# Fitting a nanobody to a four-helix bundle

The target is a bacterial four-helix bundle protein, or possibly one domain of it. Its site spans helical surfaces and neighbouring loops, and the binder is a 126-residue nanobody.

Target sequence: MYSLKWHKNLSEEKWFNRSRGQQVLMIANELNRAKNHIVTGRTDSVNECYERAFELTDLTSSDPKWRGKLKELRRFREVLAMQYTAEKKDIRMNTLLYIHLIRLSAEASRLLFPAKTIPK

Starting nanobody: EVQLLESGGGEVQPGGSLRLSCAASGFTISDYAMSWYRQAPGKQREWVSTIDFDGDTYYAESVKGRFTISRDNAKNTLYLQMSSLRAEDTAVYYCAAQLVFDYDRNLVYEEDYQYWGQGTLVTVKP

Backbone model:
């Protein structure tokens, strides 16, 4: 599996060198982006985000660091597939997927920044 | 408390050099992808360079060969060495700590995925 559709500059070696929390956050970011596209009604863009999330999830499932949590990764992928194939994208399901991902790694939760007001 | 503070901006002649610094506090920069962005007046903020978690470096095509990103983990500080400066490099330069980095997408992410400094102005005279 050397040919990634979306993450063309991402090698297996580079991905496996990331911590579990870093891997979770990158997948979760695709769900963050999908949320915004659901709100704006851009279904093709939502599907792209989910396709990127599938690609990273599958690569993550081959990482030995995840052997003890393969059931959880497979369940996440299964629910994501239900959301991906749905004709209307449910924003509440997208939020549930995001929360379940973050909960797979305590490190992911700890790396999140506190809320901050940023100048526009 | 989390803070990013840029310094080193100023006025410079074309062909000149500047070194920008970004001092981080409240977190360890090696836990994040660290990036520089810039915003020229009236334009959208654009990605300049990133140093990833593993120390690999990436550059926008417009600055490749002229700018060098680096970090000093002991000082918790990110740097941007700029050389061969041109008028189009005039912008406010922002330091960012990012929870994720995807080279195929250099997007500004949600607030809780990025933490931004206040910016430092670089002016390259015409």
């Amino acid at each position: 599996m050397y040919s990634l559709k979306w993450h063309k500059n991402l090698s297996e070696e580079k991905w496996f060198n990331r911590s579990r929390g870093q891997q979770v956050l990158m997948i979760a970011n695709e769900l963050n982006r999908a949320k915004n596209h659901i709100v704006t009604g851009r279904t093709d863009s939502v599907n792209e985000c989910y396709e990127r999330a599938f690609e990273l999830t599958d690569l993550t499932s081959s990482d030995p660091k995840w052997r003890g949590k393969l059931k959880e990764l497979r369940r996440f992928r299964e629910v994501l597939a239900m959301q991906y194939t749905a004709e209307k994208k449910d924003i509440r399901m997208n939020t549930l997927l995001y929360i379940h991902l973050i909960r797979l790694s305590a490190e992911a939760s700890r790396l999140l920044f506190p809320a901050k007001t940023i100048p526009k | 408390e989390v803070q990013l503070l840029e310094s080193g901006g100023g006025e410079v002649q074309p062909g000149g050099s500047l070194r920008l610094s970004c001092a981080a506090s409240g977190f360890t920069i090696s836990d994040y992808a660290m990036s520089w962005y810039r915003q020229a007046p009236g334009k959208q903020r654009e990605w300049v360079s990133t140093i990833d978690f593993d120390g690999d470096t990436y550059y926008a095509e417009s600055v490749k060969g002229r700018f060098t990103i680096s970090r000093d983990n002991a000082k918790n500080t990110l740097y941007l060495q700029m050389s061969s400066l041109r008028a189009e490099d005039t912008a406010v330069y922002y330091c960012a700590a990012q929870l994720v980095f995807d080279y195929d997408r250099n997007l500004v992410y949600e607030e809780d995925y990025q933490y931004w400094g206040q910016g430092t102005l670089v002016t390259v005279k015409p």

Residues are numbered sequentially along each chain, without an antibody scheme. No experiment stands behind these structures or outcomes; all are predictions. Each trial makes replacements in the parent sequence, the best binder so far, and is compared with it.

## CDR3 and the helical face

Is p.Val100Phe/p.Tyr113Glu predicted to strengthen or weaken binding?

It is predicted to weaken it greatly, so the parent sequence stays. Binder Val100 rests against target Leu25, Met26 and Asn29, while binder Tyr113 hydrogen-bonds to the backbone of target Leu25 and Asn29. The variant cannot be placed reliably. Extra bulk or charge may suit this partly nonpolar patch poorly, but neither replacement can be singled out.

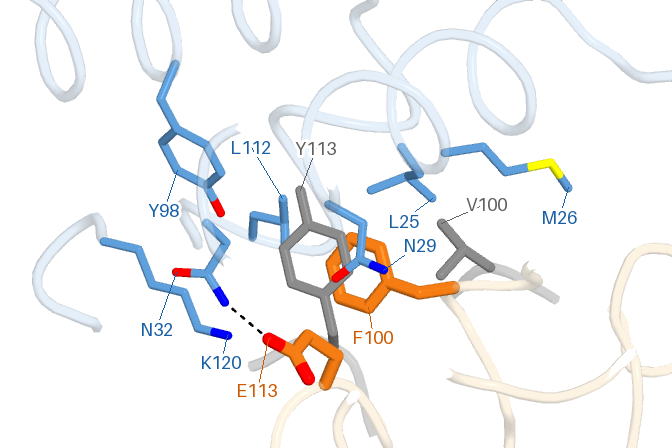
Binder p.Val100Phe/p.Tyr113Glu near target Leu25, Met26 and Asn29, with old side chains gray, new ones orange and target residues blue. Here and below, any dashes link polar atoms that lie close in one sampled model; the discussion ignores those that don't recur across predictions.

What does p.Val108Leu/p.Asp112Glu do to affinity?

Predicted affinity rises sharply, and both replacements are carried forward. Binder Asp112 only skims the target, whereas Glu112 hydrogen-bonds to target Asn29 and forms a salt bridge with target Arg33, plausibly through its longer reach. Binder Leu108 grazes that arginine, where valine has no lasting contact. The pose also shifts: binder Asp102 pairs with target Arg33, and some CDR1 and CDR2 bonds disappear. This trial alone cannot divide the credit.

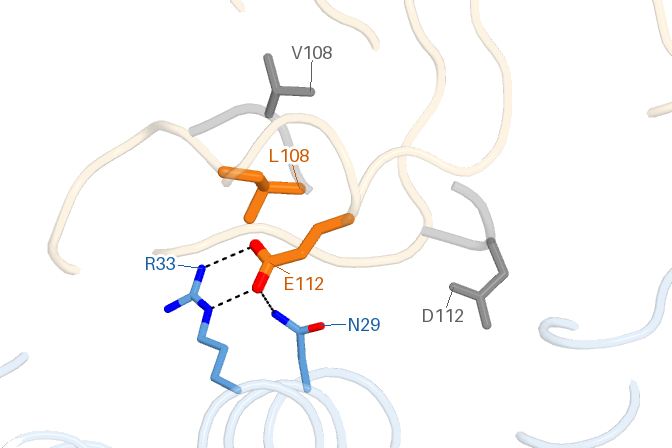
Binder p.Val108Leu/p.Asp112Glu beside target Asn29 and Arg33, with the old binder laid onto the new pose.

Is p.Gln98Ser likely to harm binding?

No, it is predicted to help, and it joins the parent sequence. Neither glutamine nor serine touches the target consistently, so the contacts do not explain the gain.

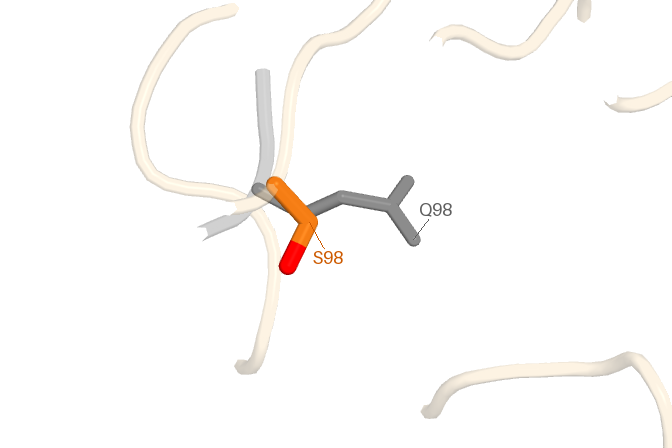
Binder p.Gln98Ser, with no target residue close enough to draw.

Does p.Val100Gly make the nanobody bind better?

No, modelled binding is worse, and valine stays. Glycine has no side chain to lay against target Leu25, Met26 and Asn29, and only brushes the methionine. The lost packing probably accounts for the decline.

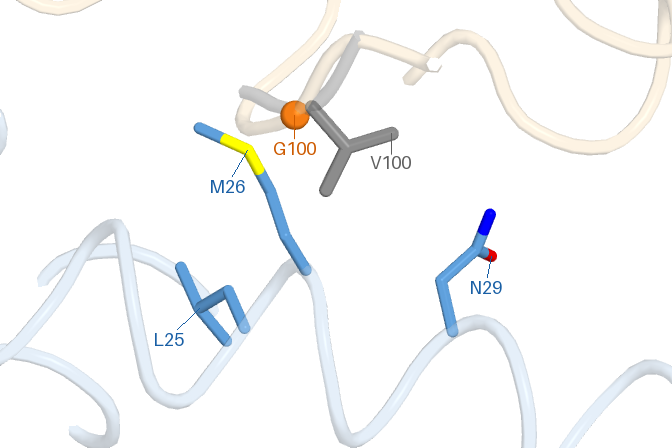
Binder p.Val100Gly beside target Leu25, Met26 and Asn29.

Could p.Leu108Val/p.Glu112Asp weaken the interaction?

Yes, this reversal is predicted to weaken it and is dropped. Binder Asp112 keeps the hydrogen bond to target Asn29 but loses the packing there and the salt bridge to target Arg33. That arginine also loses its bridge to binder Asp102 and its light touch with position 108.

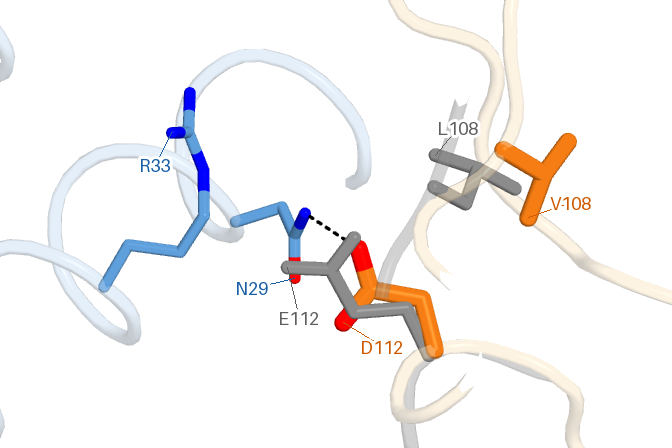
Binder p.Leu108Val/p.Glu112Asp beside target Asn29 and Arg33.

Should p.Leu107Ile/p.Glu112Asp strengthen or weaken binding?

It is expected to weaken it greatly and is not kept. Binder Ile107 gives up leucine's faint contact with target Arg33. Binder Asp112 retains both polar bonds but no longer packs against target Asn29. These modest differences do not readily explain so large a loss.

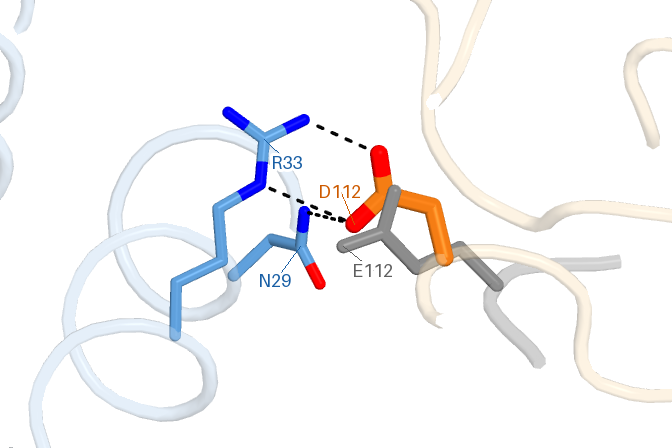
Binder p.Glu112Asp beside target Asn29 and Arg33.

How does p.Val100Gly/p.Glu112Asp affect affinity?

Computed affinity falls steeply, and the parent sequence stands. Binder Gly100 again gives up valine's packing, while Asp112 keeps its hydrogen bond and salt bridge. Neither now packs against target Asn29, so the two losses may add up.

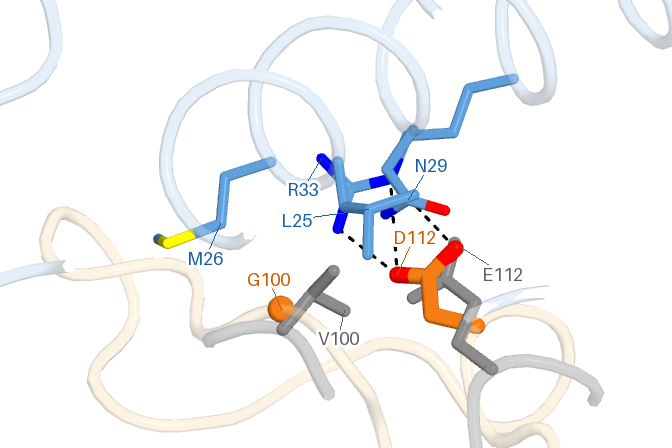
Binder p.Val100Gly/p.Glu112Asp with target Leu25, Met26, Asn29 and Arg33.

Is p.Leu108Tyr likely to harm binding?

Yes, the predicted harm is large, and leucine stays. Both side chains merely graze target Arg33, so the contacts offer no explanation. The larger ring might disturb the shape of the loop.

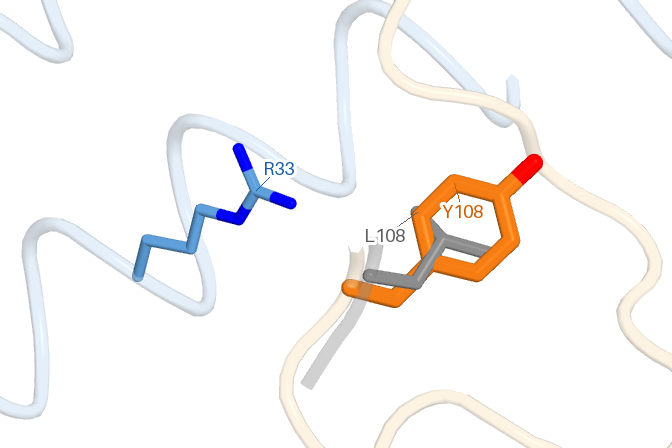
Binder p.Leu108Tyr beside target Arg33.

Does p.Glu112Asp alone improve binding?

No, predicted binding is far worse, and glutamate stays. Aspartate still bonds to target Asn29 and Arg33 but, being one methylene shorter, does not pack against the asparagine. With charge unchanged, reach and fit probably matter. This replacement could suffice for the losses in the earlier pairs containing it, though the milder loss alongside p.Leu108Val is unexplained.

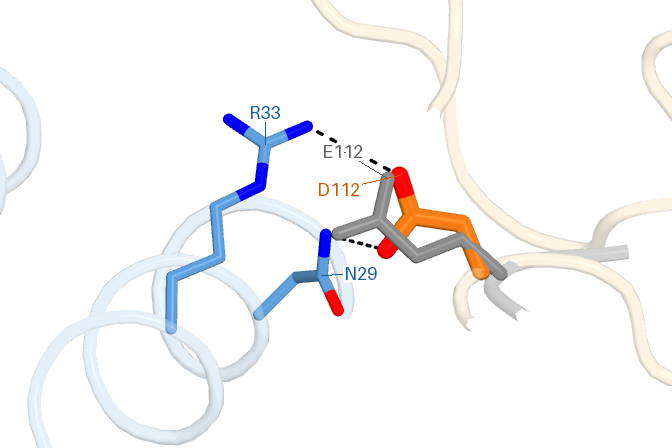
Binder p.Glu112Asp with target Asn29 and Arg33.

## CDR2 and CDR3 across the site

Could p.Tyr103Arg weaken the interaction?

Yes, the modelled interaction weakens, so tyrosine stays. Binder Tyr103 lies against target Leu10, Lys14 and Met26, whereas arginine lies against target Asn9. Salt bridges from binder Asp54 to target Arg18 and from binder Asp102 to target Arg33 also vanish. A ring probably suits this spot better than another positive charge.

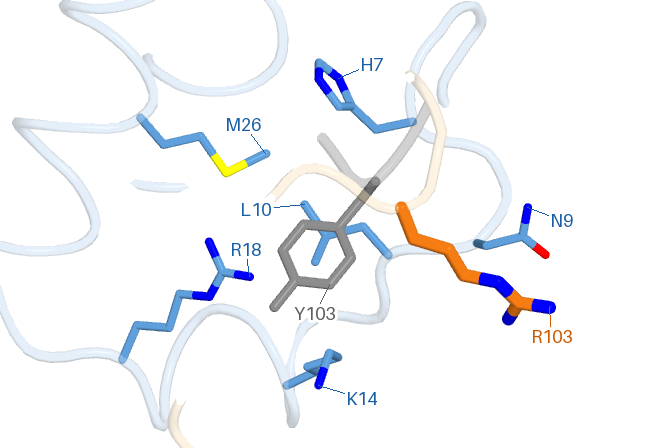
Binder p.Tyr103Arg among target His7, Asn9, Leu10, Lys14, Arg18 and Met26.

Is p.Asp52Gln/p.Leu99Tyr predicted to strengthen or weaken binding?

Neither; predicted binding stays about the same, and the pair is not adopted. Target Lys14 loses its salt bridges to binder positions 52 and 54. Binder Tyr99 keeps leucine's contact with target Leu25 and trades target Leu111 for Leu112. Either both replacements are tolerated or their effects cancel.

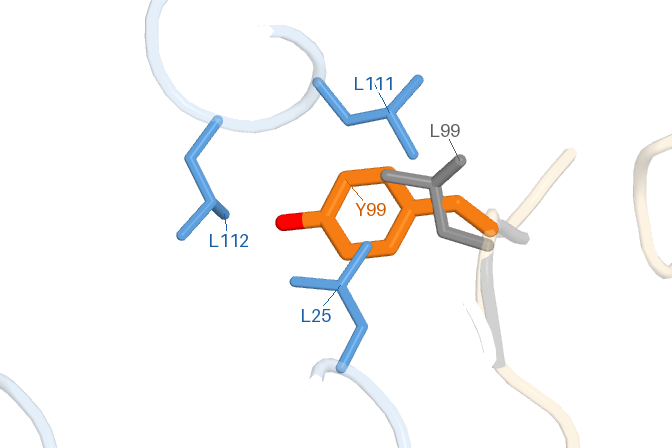
Binder p.Leu99Tyr beside target Leu25, Leu111 and Leu112.

What is the effect of p.Phe53Tyr/p.Glu112Asp on affinity?

Predicted affinity drops greatly, and the pair is discarded. Binder Tyr53 keeps phenylalanine's contacts with target Arg18 and Met26 and adds target Gln22. Binder Asp112 again loses the packing against target Asn29. Since it does comparable damage alone, tyrosine need not be at fault.

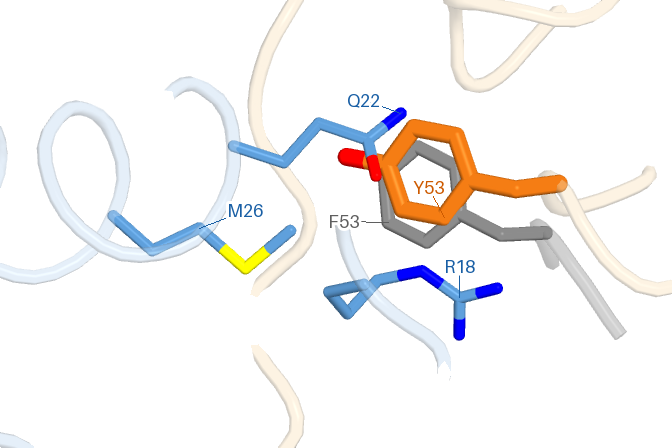
Binder p.Phe53Tyr beside target Arg18, Gln22 and Met26.

Is p.Glu112Asn likely to harm binding?

Yes, it is predicted to be very harmful and is not kept. The shorter, neutral amide still hydrogen-bonds to target Asn29 but loses the packing there and cannot form a salt bridge with target Arg33. Binder Asp102 also leaves that arginine for target Arg52. A hydrogen bond alone seems insufficient.

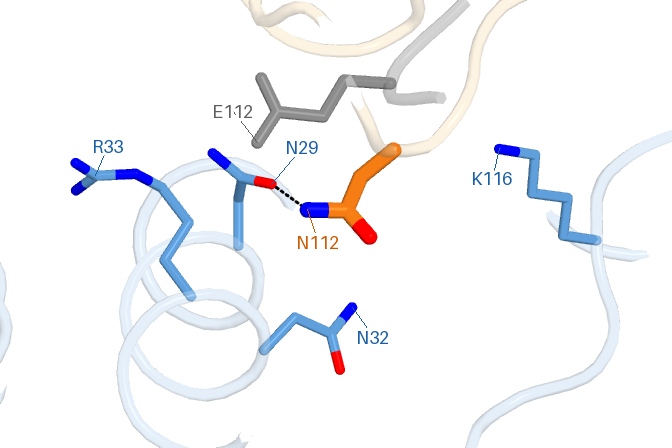
Binder p.Glu112Asn with target Asn29, Asn32, Arg33 and Lys116.

Does p.Glu112Tyr make the nanobody bind better?

No, computed binding is much worse, and glutamate remains. Tyrosine lies against target Asn29 and Arg33 and hydrogen-bonds to the latter, but lacks glutamate's salt bridge and its hydrogen bond to the asparagine. Binder Asp102 again switches to target Arg52. Packing apparently cannot replace a well-placed carboxylate.

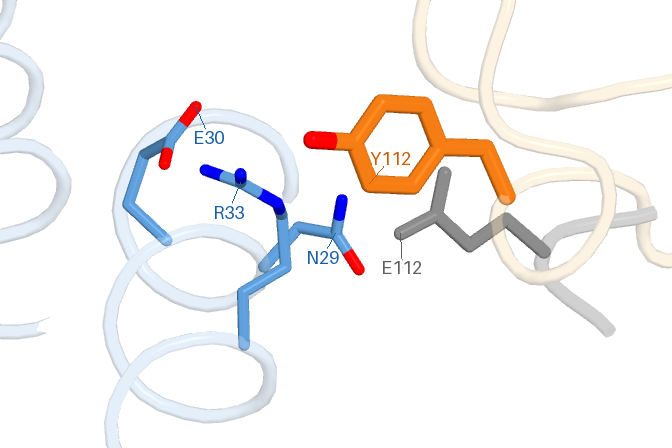
Binder p.Glu112Tyr beside target Asn29, Glu30 and Arg33.

## Around target Lys14, Arg18 and Arg52

Could p.Phe53Val/p.Asp56Gln weaken the interaction?

Yes, it is expected to weaken it, and neither replacement is kept. Binder Val53 still meets target Arg18 but no longer reaches target Met26. Binder Gln56 only brushes target Lys14, where aspartate forms a salt bridge. Either loss could contribute.

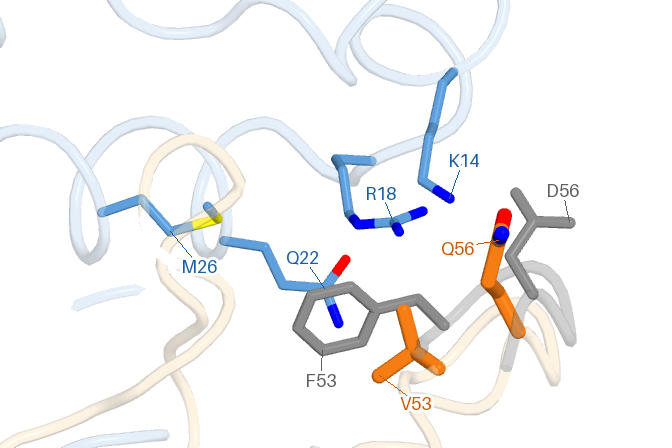
Binder p.Phe53Val/p.Asp56Gln with target Lys14, Arg18, Gln22 and Met26.

Should p.Phe53Thr strengthen or weaken binding?

Neither; modelled binding is about the same, and the parent sequence stays. Threonine exchanges the ring's contacts with target Arg18 and Met26 for a hydrogen bond to target Gln22, while binder Asp54 settles against the arginine. These gains may offset the lost packing.

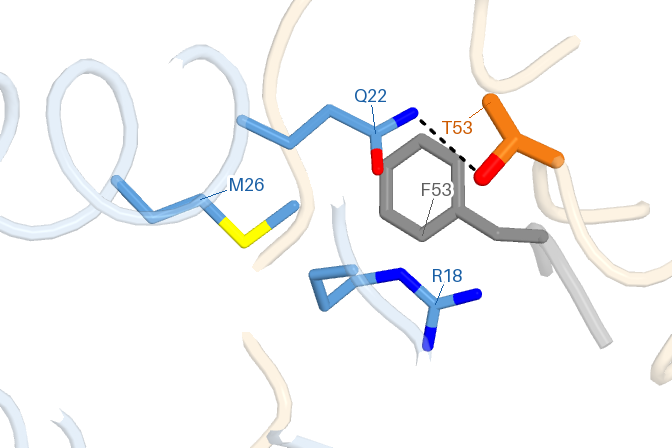
Binder p.Phe53Thr beside target Arg18, Gln22 and Met26.

How does p.Arg105Asp affect affinity?

It has no discernible effect on predicted affinity and is not adopted. Binder Arg105 sits near the like charges of target Arg33 and Arg52. Aspartate removes that apparent repulsion but finds no stable partner. Binder Asp102 gains a bridge to target Arg52 while binder Phe53 loses target Met26, perhaps evening the balance.

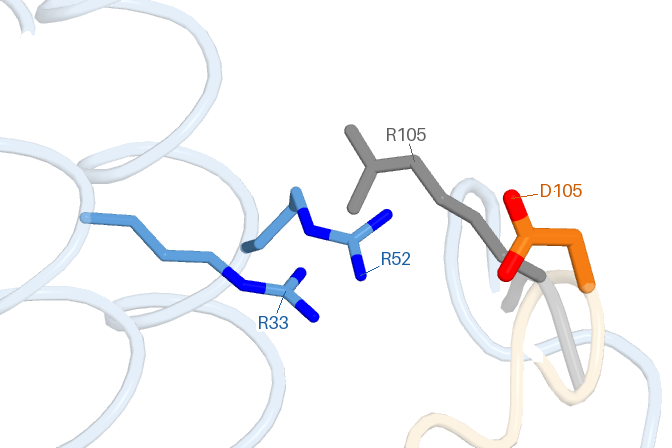
Binder p.Arg105Asp near target Arg33 and Arg52.

## The whole interface

The best design carries p.Gln98Ser/p.Val108Leu/p.Asp112Glu. It is predicted to bind far better than the start, with a confidently modelled interface.

Final nanobody: EVQLLESGGGEVQPGGSLRLSCAASGFTISDYAMSWYRQAPGKQREWVSTIDFDGDTYYAESVKGRFTISRDNAKNTLYLQMSSLRAEDTAVYYCAASLVFDYDRNLLYEEEYQYWGQGTLVTVKP

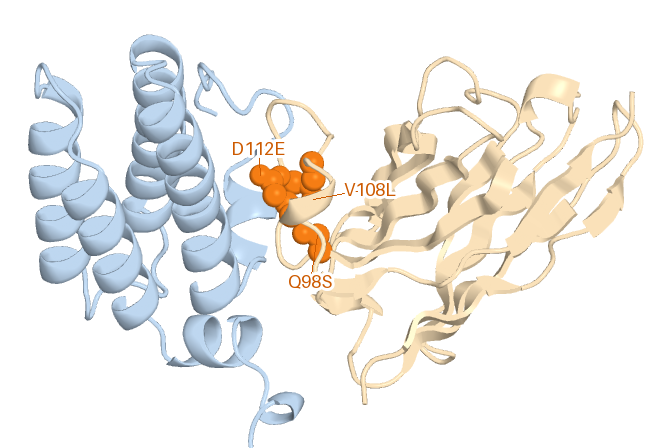
The final complex, with the target pale blue, the binder pale orange and side chains that differ from the start as orange spheres.

The predictions most clearly favor glutamate at binder position 112. Of the residues tried, only it combines packing and a hydrogen bond at target Asn29 with a salt bridge to target Arg33. They also favor a compact hydrophobe, Val100, against target Leu25 and Met26, and an aromatic Tyr103 against target Leu10, Lys14 and Met26. Binder Ser98 helps without steady contact, while the separate benefit of Leu108 is unproven.

Acidic binder residues meet the site's positive charges: Asp52, Asp54 and Asp56 at target Lys14, Asp102 at target Arg33, and Asp104 at target Arg52. More acid is not automatically better, as binder position 105 does about equally well with either charge, and position 53 accepts either phenylalanine or threonine. The predictions argue against giving the binder aspartate, asparagine or tyrosine at 112, glycine at 100, arginine at 103 or tyrosine at 108.